Antibody Fv designs against a Lacihabitans soyangensis LytTR-type protein

An isoleucine on a strand of the target lay in the middle of the site, offering both a hydrophobic side chain and exposed backbone. The target was an HTH LytTR-type domain-containing protein from Lacihabitans soyangensis, possibly just one domain of it. All structures and outcomes here were model predictions, and none was tested experimentally.

Target sequence: MKHLPRKQHLELLYHAKDIVSHIESEKNYSCFYLKNGKRILMSYTLSTYQGALESSFIRINRSVLINKSEIVQISKNGVLTNKGENFIISRRRISEVLKHLSFNA

Starting Fv: VH: EVQLVESGGGLVQPKGSLKLSCATSGFTFSDYFMHWVRQAPGKDLEWVARIATKSQNYATYYAASVKDRITISRDDSQSMLYLEMNSLRSEDTAMYYCVRGISRYFGNVLAFWGQGTTLTVSS VL: EIQMTQTTSSLSASLGDRVTISCRASQDIGFTLNWYQQQPDGAVKLLIYYTSQLQSGVPSRFSGSGSGTDYSLTITNLEQEDIATYFCQQADSNVPTFGGGTKLEIK

Computed backbone of the complex, before any changes:
Amino acid sequence: MKHLPRKQHLELLYHAKDIVSHIESEKNYSCFYLKNGKRILMSYTLSTYQGALESSFIRINRSVLINKSEIVQISKNGVLTNKGENFIISRRRISEVLKHLSFNA
Amino acid sequence: EVQLVESGGGLVQPKGSLKLSCATSGFTFSDYFMHWVRQAPGKDLEWVARIATKSQNYATYYAASVKDRITISRDDSQSMLYLEMNSLRSEDTAMYYCVRGISRYFGNVLAFWGQGTTLTVSS
Amino acid sequence: EIQMTQTTSSLSASLGDRVTISCRASQDIGFTLNWYQQQPDGAVKLLIYYTSQLQSGVPSRFSGSGSGTDYSLTITNLEQEDIATYFCQQADSNVPTFGGGTKLEIK
Repeated sequence: MKHLPRKQHLELLYHAKDIVSHIESEKNYSCFYLKNGKRILMSYTLSTYQGALESSFIRINRSVLINKSEIVQISKNGVLTNKGENFIISRRRISEVLKHLSFNA
Repeated sequence: EVQLVESGGGLVQPKGSLKLSCATSGFTFSDYFMHWVRQAPGKDLEWVARIATKSQNYATYYAASVKDRITISRDDSQSMLYLEMNSLRSEDTAMYYCVRGISRYFGNVLAFWGQGTTLTVSS
Repeated sequence: EIQMTQTTSSLSASLGDRVTISCRASQDIGFTLNWYQQQPDGAVKLLIYYTSQLQSGVPSRFSGSGSGTDYSLTITNLEQEDIATYFCQQADSNVPTFGGGTKLEIK
């Protein structure tokens, strides 16, 4: 992280594991999708948030960082979530994603 | 230590019914998908049924070969898995295994297997 | 239902050998292919899941590869304990299915 986040920004990051379902890239910004259905556009890139949220979120493709608590199943179609959404896992990330989710395997 | 102990197998006449049980210990039963897998003598492994967790509304799936004759169920408070089988046929003769999924993310990865209980259907 | 084919039903090899067991799916299953070992006494053990992820406690001489419809299990430096039947299984659908098995014998 190149800059110290503002207080509200840091507060959201601290609580992200509980209130954010997934994060999508939008050009130079990131769109935080909240579990309550709201969306918040945040000022840093997806790779910056990946570093800040690595304990609770996993990068599955170029444009999506997903909360591990939302994952129901991993299939050939990628990640299926509690809300029934499918997010593709990029081919180059498949091995890394599987290892990350397999600690108790 | 993960333990899965099947019981309730035996000799049953065709068109009869039987309820298999699986007593589990050594893990938080309610967190895992549970499966039944069978193997007829000298034959391949055949997946039979799966039941999901409470968070997925205990969703069930069945192999086509047993659909409408078999019901998988679980009792999370007693850490028990069940398989109720009706209208039994000779092709249901097999060793039946209780199986736990590896984790919540990979529920169809069959990580821990019991020793099995034998069901024999004969007239 | 997705059909899983293991064309080699039995295989003989010497201690210390490398063997490869093949598995083919009737349709694209991505990477959701698992391998199991069944001992002669009937005990079943997960070896590899989702193509290449080694289950805890499984020796590193076991490895898996493949994609799409074609998958392989490789065992190097064969040991006596590897006498078993090996099954593949797809986990892509809600109805996971097994291959017919490959029985491995040591000369």

Numbering is sequential along each chain rather than by an antibody scheme. Binder residues carry VH or VL, and unprefixed residues are the target's. At the start, VH Y105 and VH F106 in CDR-H3, with VL F31 and VL Y50, covered a hydrophobic patch formed by I71, the central I74, and the helix residues I94, L98 and L101. VL D92 formed a salt bridge with K76. Each design was made from, and compared with, the best so far, called the parent sequence.

For binding to the target, VL Y50→F was predicted to be neutral. This CDR-L2 tyrosine had hydrogen-bonded to the I74 backbone and packed against I74 and L98. Phenylalanine, lacking the hydroxyl, kept only L98, and VL Q53 also lost touch with that leucine. The hydrogen bond therefore seemed dispensable, and the parent sequence stayed.

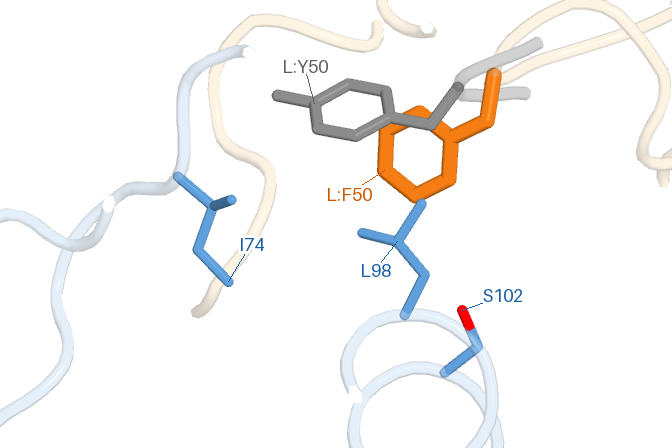
VL Y50→F beside I74, L98 and S102, with the old side chain gray, the new one orange and target residues blue. In every panel, a dashed line is a polar contact in that particular model; the discussion ignores those that don't recur across predictions.

The design VL Y49→K + VL D92→Q showed no real change in predicted affinity. Framework residue VL 49 traded a hydrogen bond to S102 for a glancing contact with A105. In CDR-L3, glutamine still packed on K76 and bonded to its backbone, but could not form the salt bridge. The pose shifted, and new VH contacts with V72 and F103 may have offset the losses. Neither edit was kept.

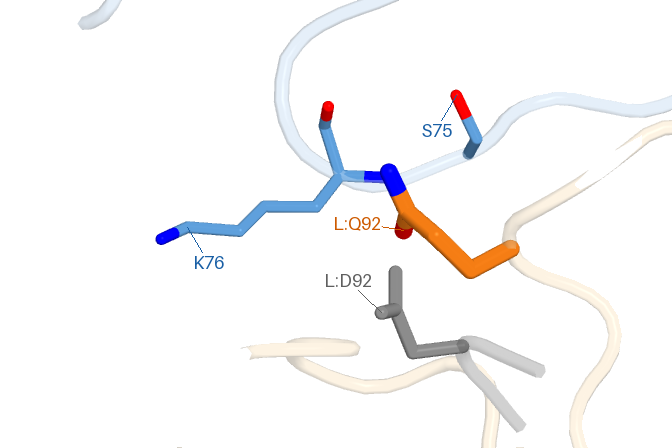
VL D92→Q with S75 and K76.

Carrying VL S52→D + VL P96→I, the binder was expected to bind about as well as the parent sequence. These positions, in CDR-L2 and CDR-L3, made no lasting contact with the target before or after, which probably explains the indifference. Both edits were set aside.

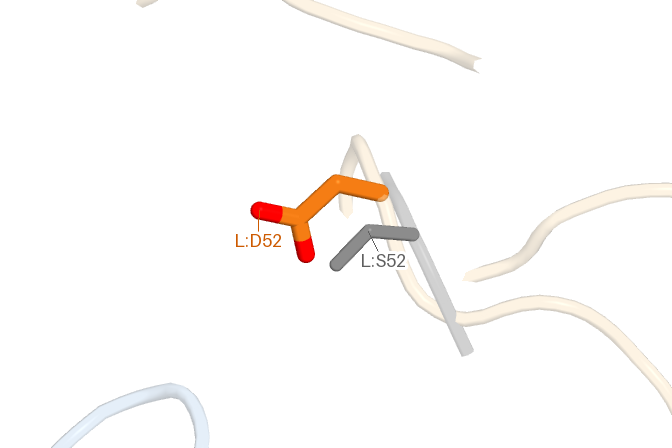
VL S52→D, with no target residue near enough to draw.

With VL Y50→W + VL Q53→H, predicted binding deteriorated. Tryptophan packed on I74, S75 and L98 but lost the bond to the I74 backbone, while histidine kept L98 and added a hydrogen bond to S95. The pose moved, parting VL T32 from S75 and breaking the bond from VL D92 to the K76 backbone. The larger rings may have displaced the light chain, though neither could be blamed alone. The pair was dropped.

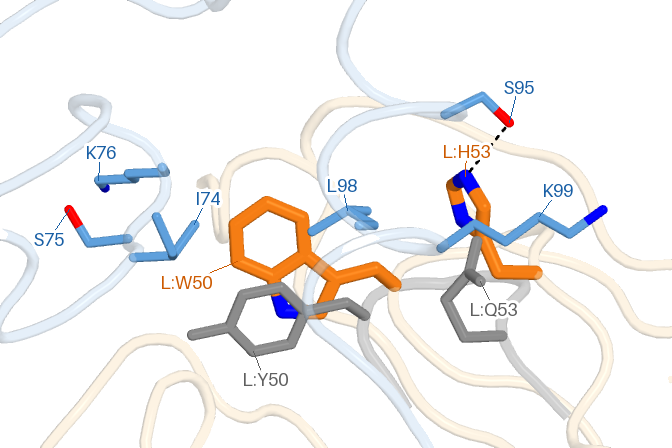
VL Y50→W + VL Q53→H among I74, S75, K76, S95, L98 and K99.

VH I102→L + VH Y105→R, both in CDR-H3, was computed to be beneficial for binding. The isoleucine had only grazed A105, and leucine found no steady partner. Arginine preserved the tyrosine's packing on I71 and L101, and exchanged a backbone-to-backbone bond with I74 for hydrogen bonds to the backbone of K68, I71 and L101. Its guanidinium group suits exposed carbonyls, but the credit could not be divided between the edits. This became the parent sequence.

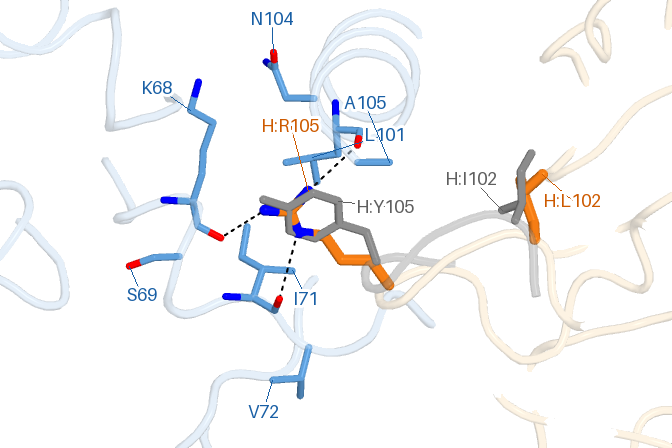
VH I102→L + VH Y105→R near K68, I71, L101 and A105.

Variant VL G30→Y gave a large loss in predicted affinity and was discarded. The CDR-L1 glycine had just brushed K76, and with tyrosine the complex could not be modelled reliably. There may have been no room for a ring, or the loop may have needed a backbone shape that only glycine adopts easily.

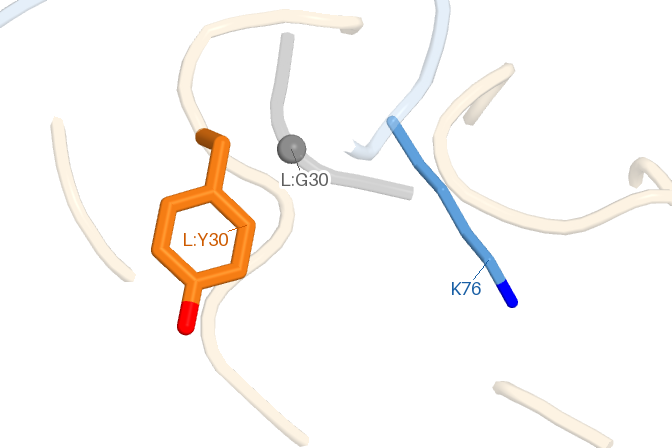
VL G30→Y next to K76.

Carrying VH R105→W + VL I29→L, the Fv was predicted to be a weaker binder than the parent sequence. Tryptophan packed on I71, L101, N104 and A105 and restored the backbone pairing with I74, but of arginine's hydrogen bonds it retained only that to I71. VL 29 in CDR-L1 remained at the fringe of K76, and VL D92 lost its bond to that residue's backbone. Either edit could have been responsible, and neither was kept.

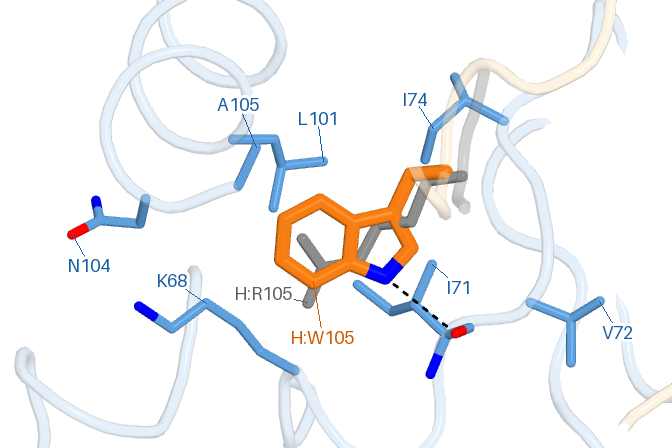
VH R105→W with K68, I71, I74, L101, N104 and A105.

With VH F106→L, modelled binding improved. Leucine covered I74, L98 and L101 as phenylalanine had, and also reached S102. VH Y32 gained a hydrogen bond and packing with N104, and VH L102 settled against S102, although hydrogen bonds to K76, L101 and S102 were lost elsewhere. The smaller, branched side chain may have let the heavy chain sit closer to the end of the helix. The edit was carried forward.

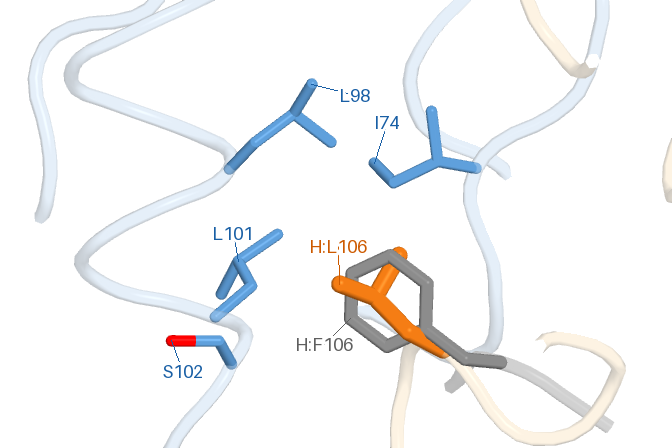
VH F106→L against I74, L98, L101 and S102.

For binding to the target, VH L102→F was predicted to be detrimental. The ring packed on S102 as leucine had, and VH R105 gained packing on K68. However, VH L106 came away from I74 and S102, and VL F31 from L98, suggesting that the ring loosened the hydrophobic centre. Leucine stayed.

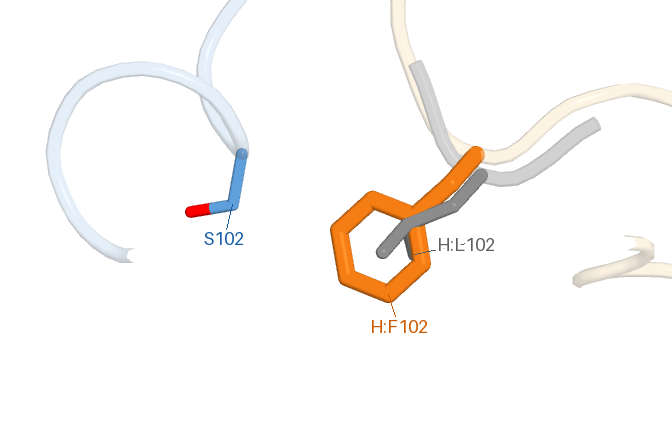
VH L102→F beside S102.

Variant VH L102→H lost predicted affinity and was not kept. Histidine also rested on S102, and VL Y49 regained its hydrogen bond there, but VH L106 lost L98 and S102, and VL Q53 lost S95. Both a polar and a nonpolar ring had now disturbed VH L106, pointing to shape more than polarity as the problem.

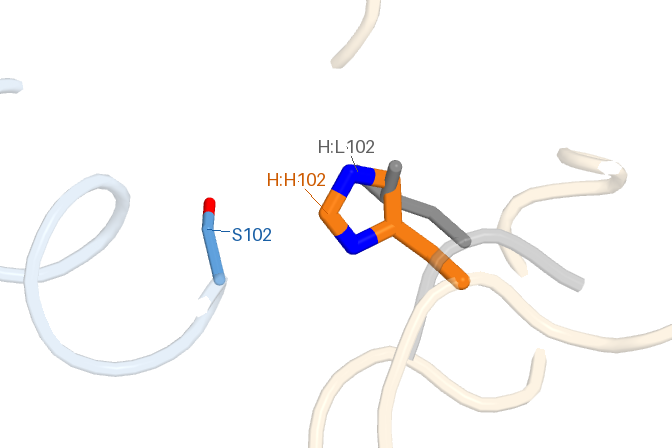
VH L102→H beside S102.

Carrying VH S103→Y + VL G30→V, the binder was expected to be far weaker than the parent sequence. The CDR-H3 serine had bonded to the L101 backbone and packed on S102, while the glycine lay at the edge of K76. No trustworthy pose emerged. Both edits added bulk where space may have been tight, so the cause could not be isolated, and both were discarded.

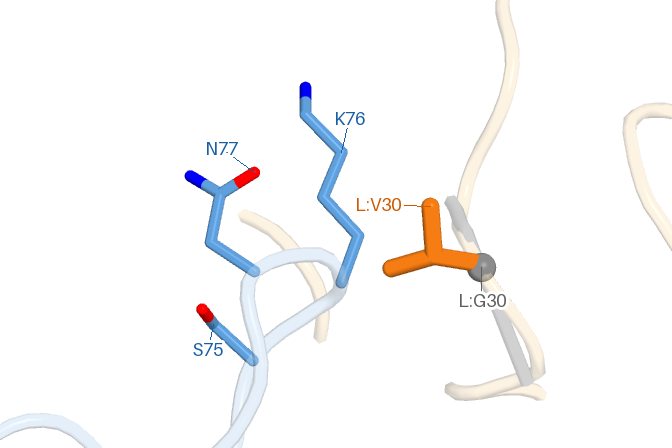
VL G30→V, laid onto the earlier design's pose, near S75, K76 and N77.

With VH R105→Y, a return to the starting residue, predicted binding improved. Tyrosine gave up arginine's bonds to the K68 and I71 backbone and packed on K68, I71 and L101. VH S103 gained F103 and VL D92 gained a backbone bond to Q73, while VH L106 lost S102. Arginine had arrived alongside VH L102 and before VH L106, so either it had never been the useful edit or its value depended on its neighbours. This became the parent sequence.

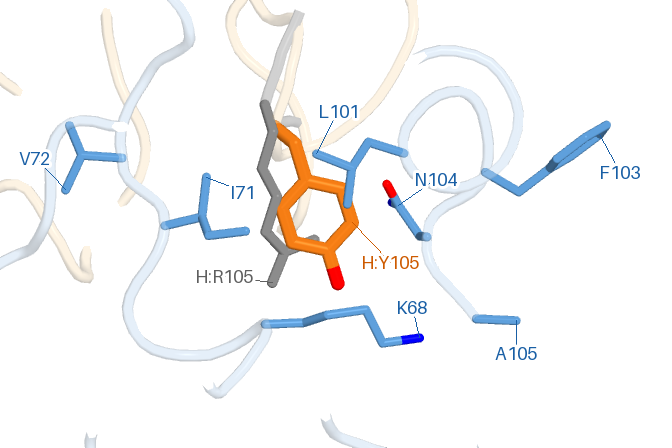
VH R105→Y with K68, I71, L101 and N104.

VH S103→I was computed to be strongly detrimental to binding. Isoleucine packed on S102 and A105 but lost serine's contact with F103 and its bond to the L101 backbone. VH Y32 left N104 and VH L102 left S102, despite new bonds from CDR-H3 to the I71 and I74 backbone. A small hydroxyl side chain apparently anchored the loop at the helix end, and serine stayed.

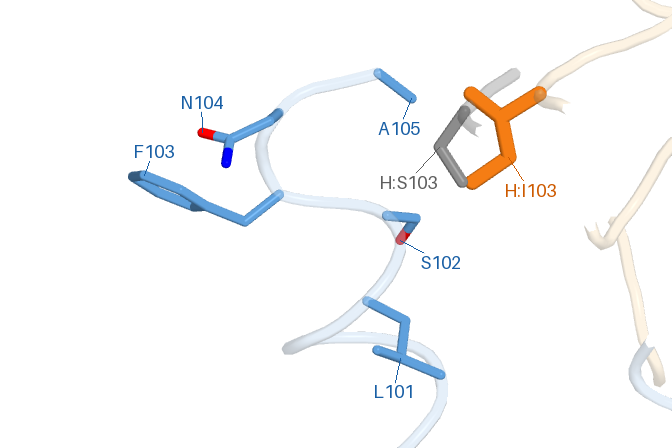
VH S103→I among L101, S102, F103, N104 and A105.

Variant VL D28→E left predicted affinity about the same and was not adopted. Both acids only skimmed K76 from CDR-L1, so the longer reach produced no salt bridge. VH L106 regained S102, without evident benefit.

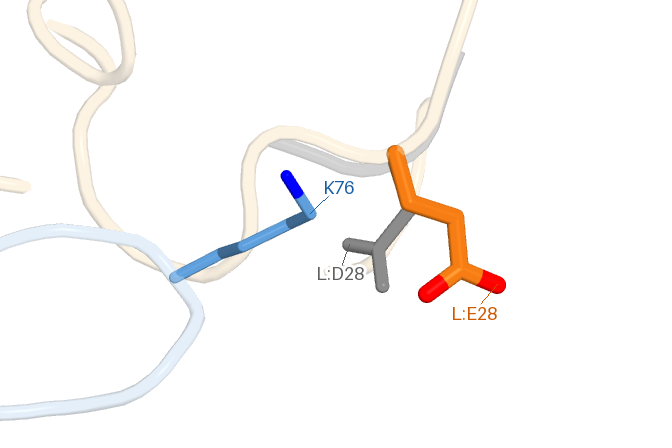
VL D28→E near K76.

Carrying VH Y32→H, the Fv was predicted to bind much like the parent sequence. In CDR-H1, histidine kept the hydrogen bond to N104 but not the packing. New bonds from VH Q56 to N82 and VH N108 to Q73 may have balanced this and the loss of F103 by VH S103. Tyrosine was retained.

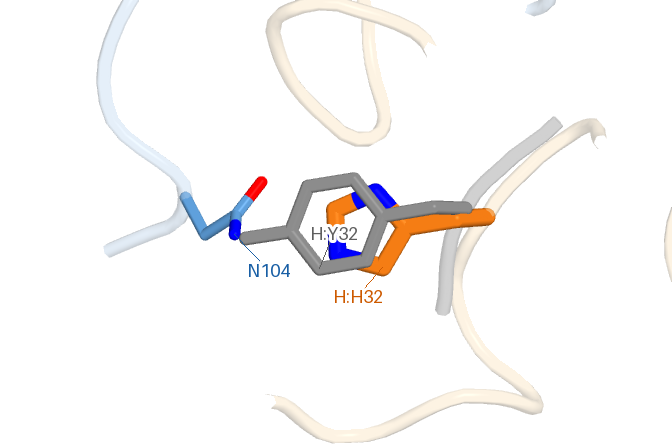
VH Y32→H beside N104.

The best design overall was the one produced by VH R105→Y. It differed from the start only by VH I102→L + VH F106→L, and was predicted to bind far better, with a confidently modelled interface.

Final Fv: VH: EVQLVESGGGLVQPKGSLKLSCATSGFTFSDYFMHWVRQAPGKDLEWVARIATKSQNYATYYAASVKDRITISRDDSQSMLYLEMNSLRSEDTAMYYCVRGLSRYLGNVLAFWGQGTTLTVSS VL: EIQMTQTTSSLSASLGDRVTISCRASQDIGFTLNWYQQQPDGAVKLLIYYTSQLQSGVPSRFSGSGSGTDYSLTITNLEQEDIATYFCQQADSNVPTFGGGTKLEIK

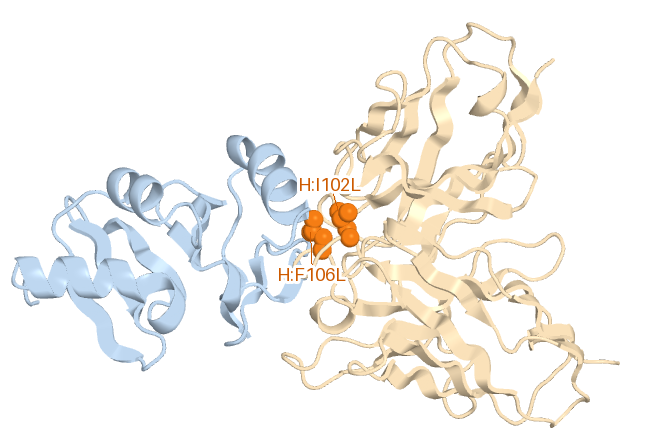
The whole final complex, with the target pale blue, the binder pale orange and side chains that differ from the start as orange spheres.

The predictions favored hydrophobic cover of I71, I74, I94, L98 and L101, supplied by tyrosine at VH 105, leucine at VH 106, phenylalanine at VL 31, and tyrosine or phenylalanine at VL 50. Around the helix end, they favored leucine at VH 102, a small hydrogen-bonding serine at VH 103, and tyrosine or histidine at VH 32 to meet N104. Beside K76, they favored glycine at VL 30 and a polar residue at VL 92, where the salt bridge was not shown to be essential. They argued against rings at VH 102 and added bulk at VH 103 or VL 30. Tryptophan at VL 50 or VH 105 also looked unpromising, though each was tried only alongside another edit.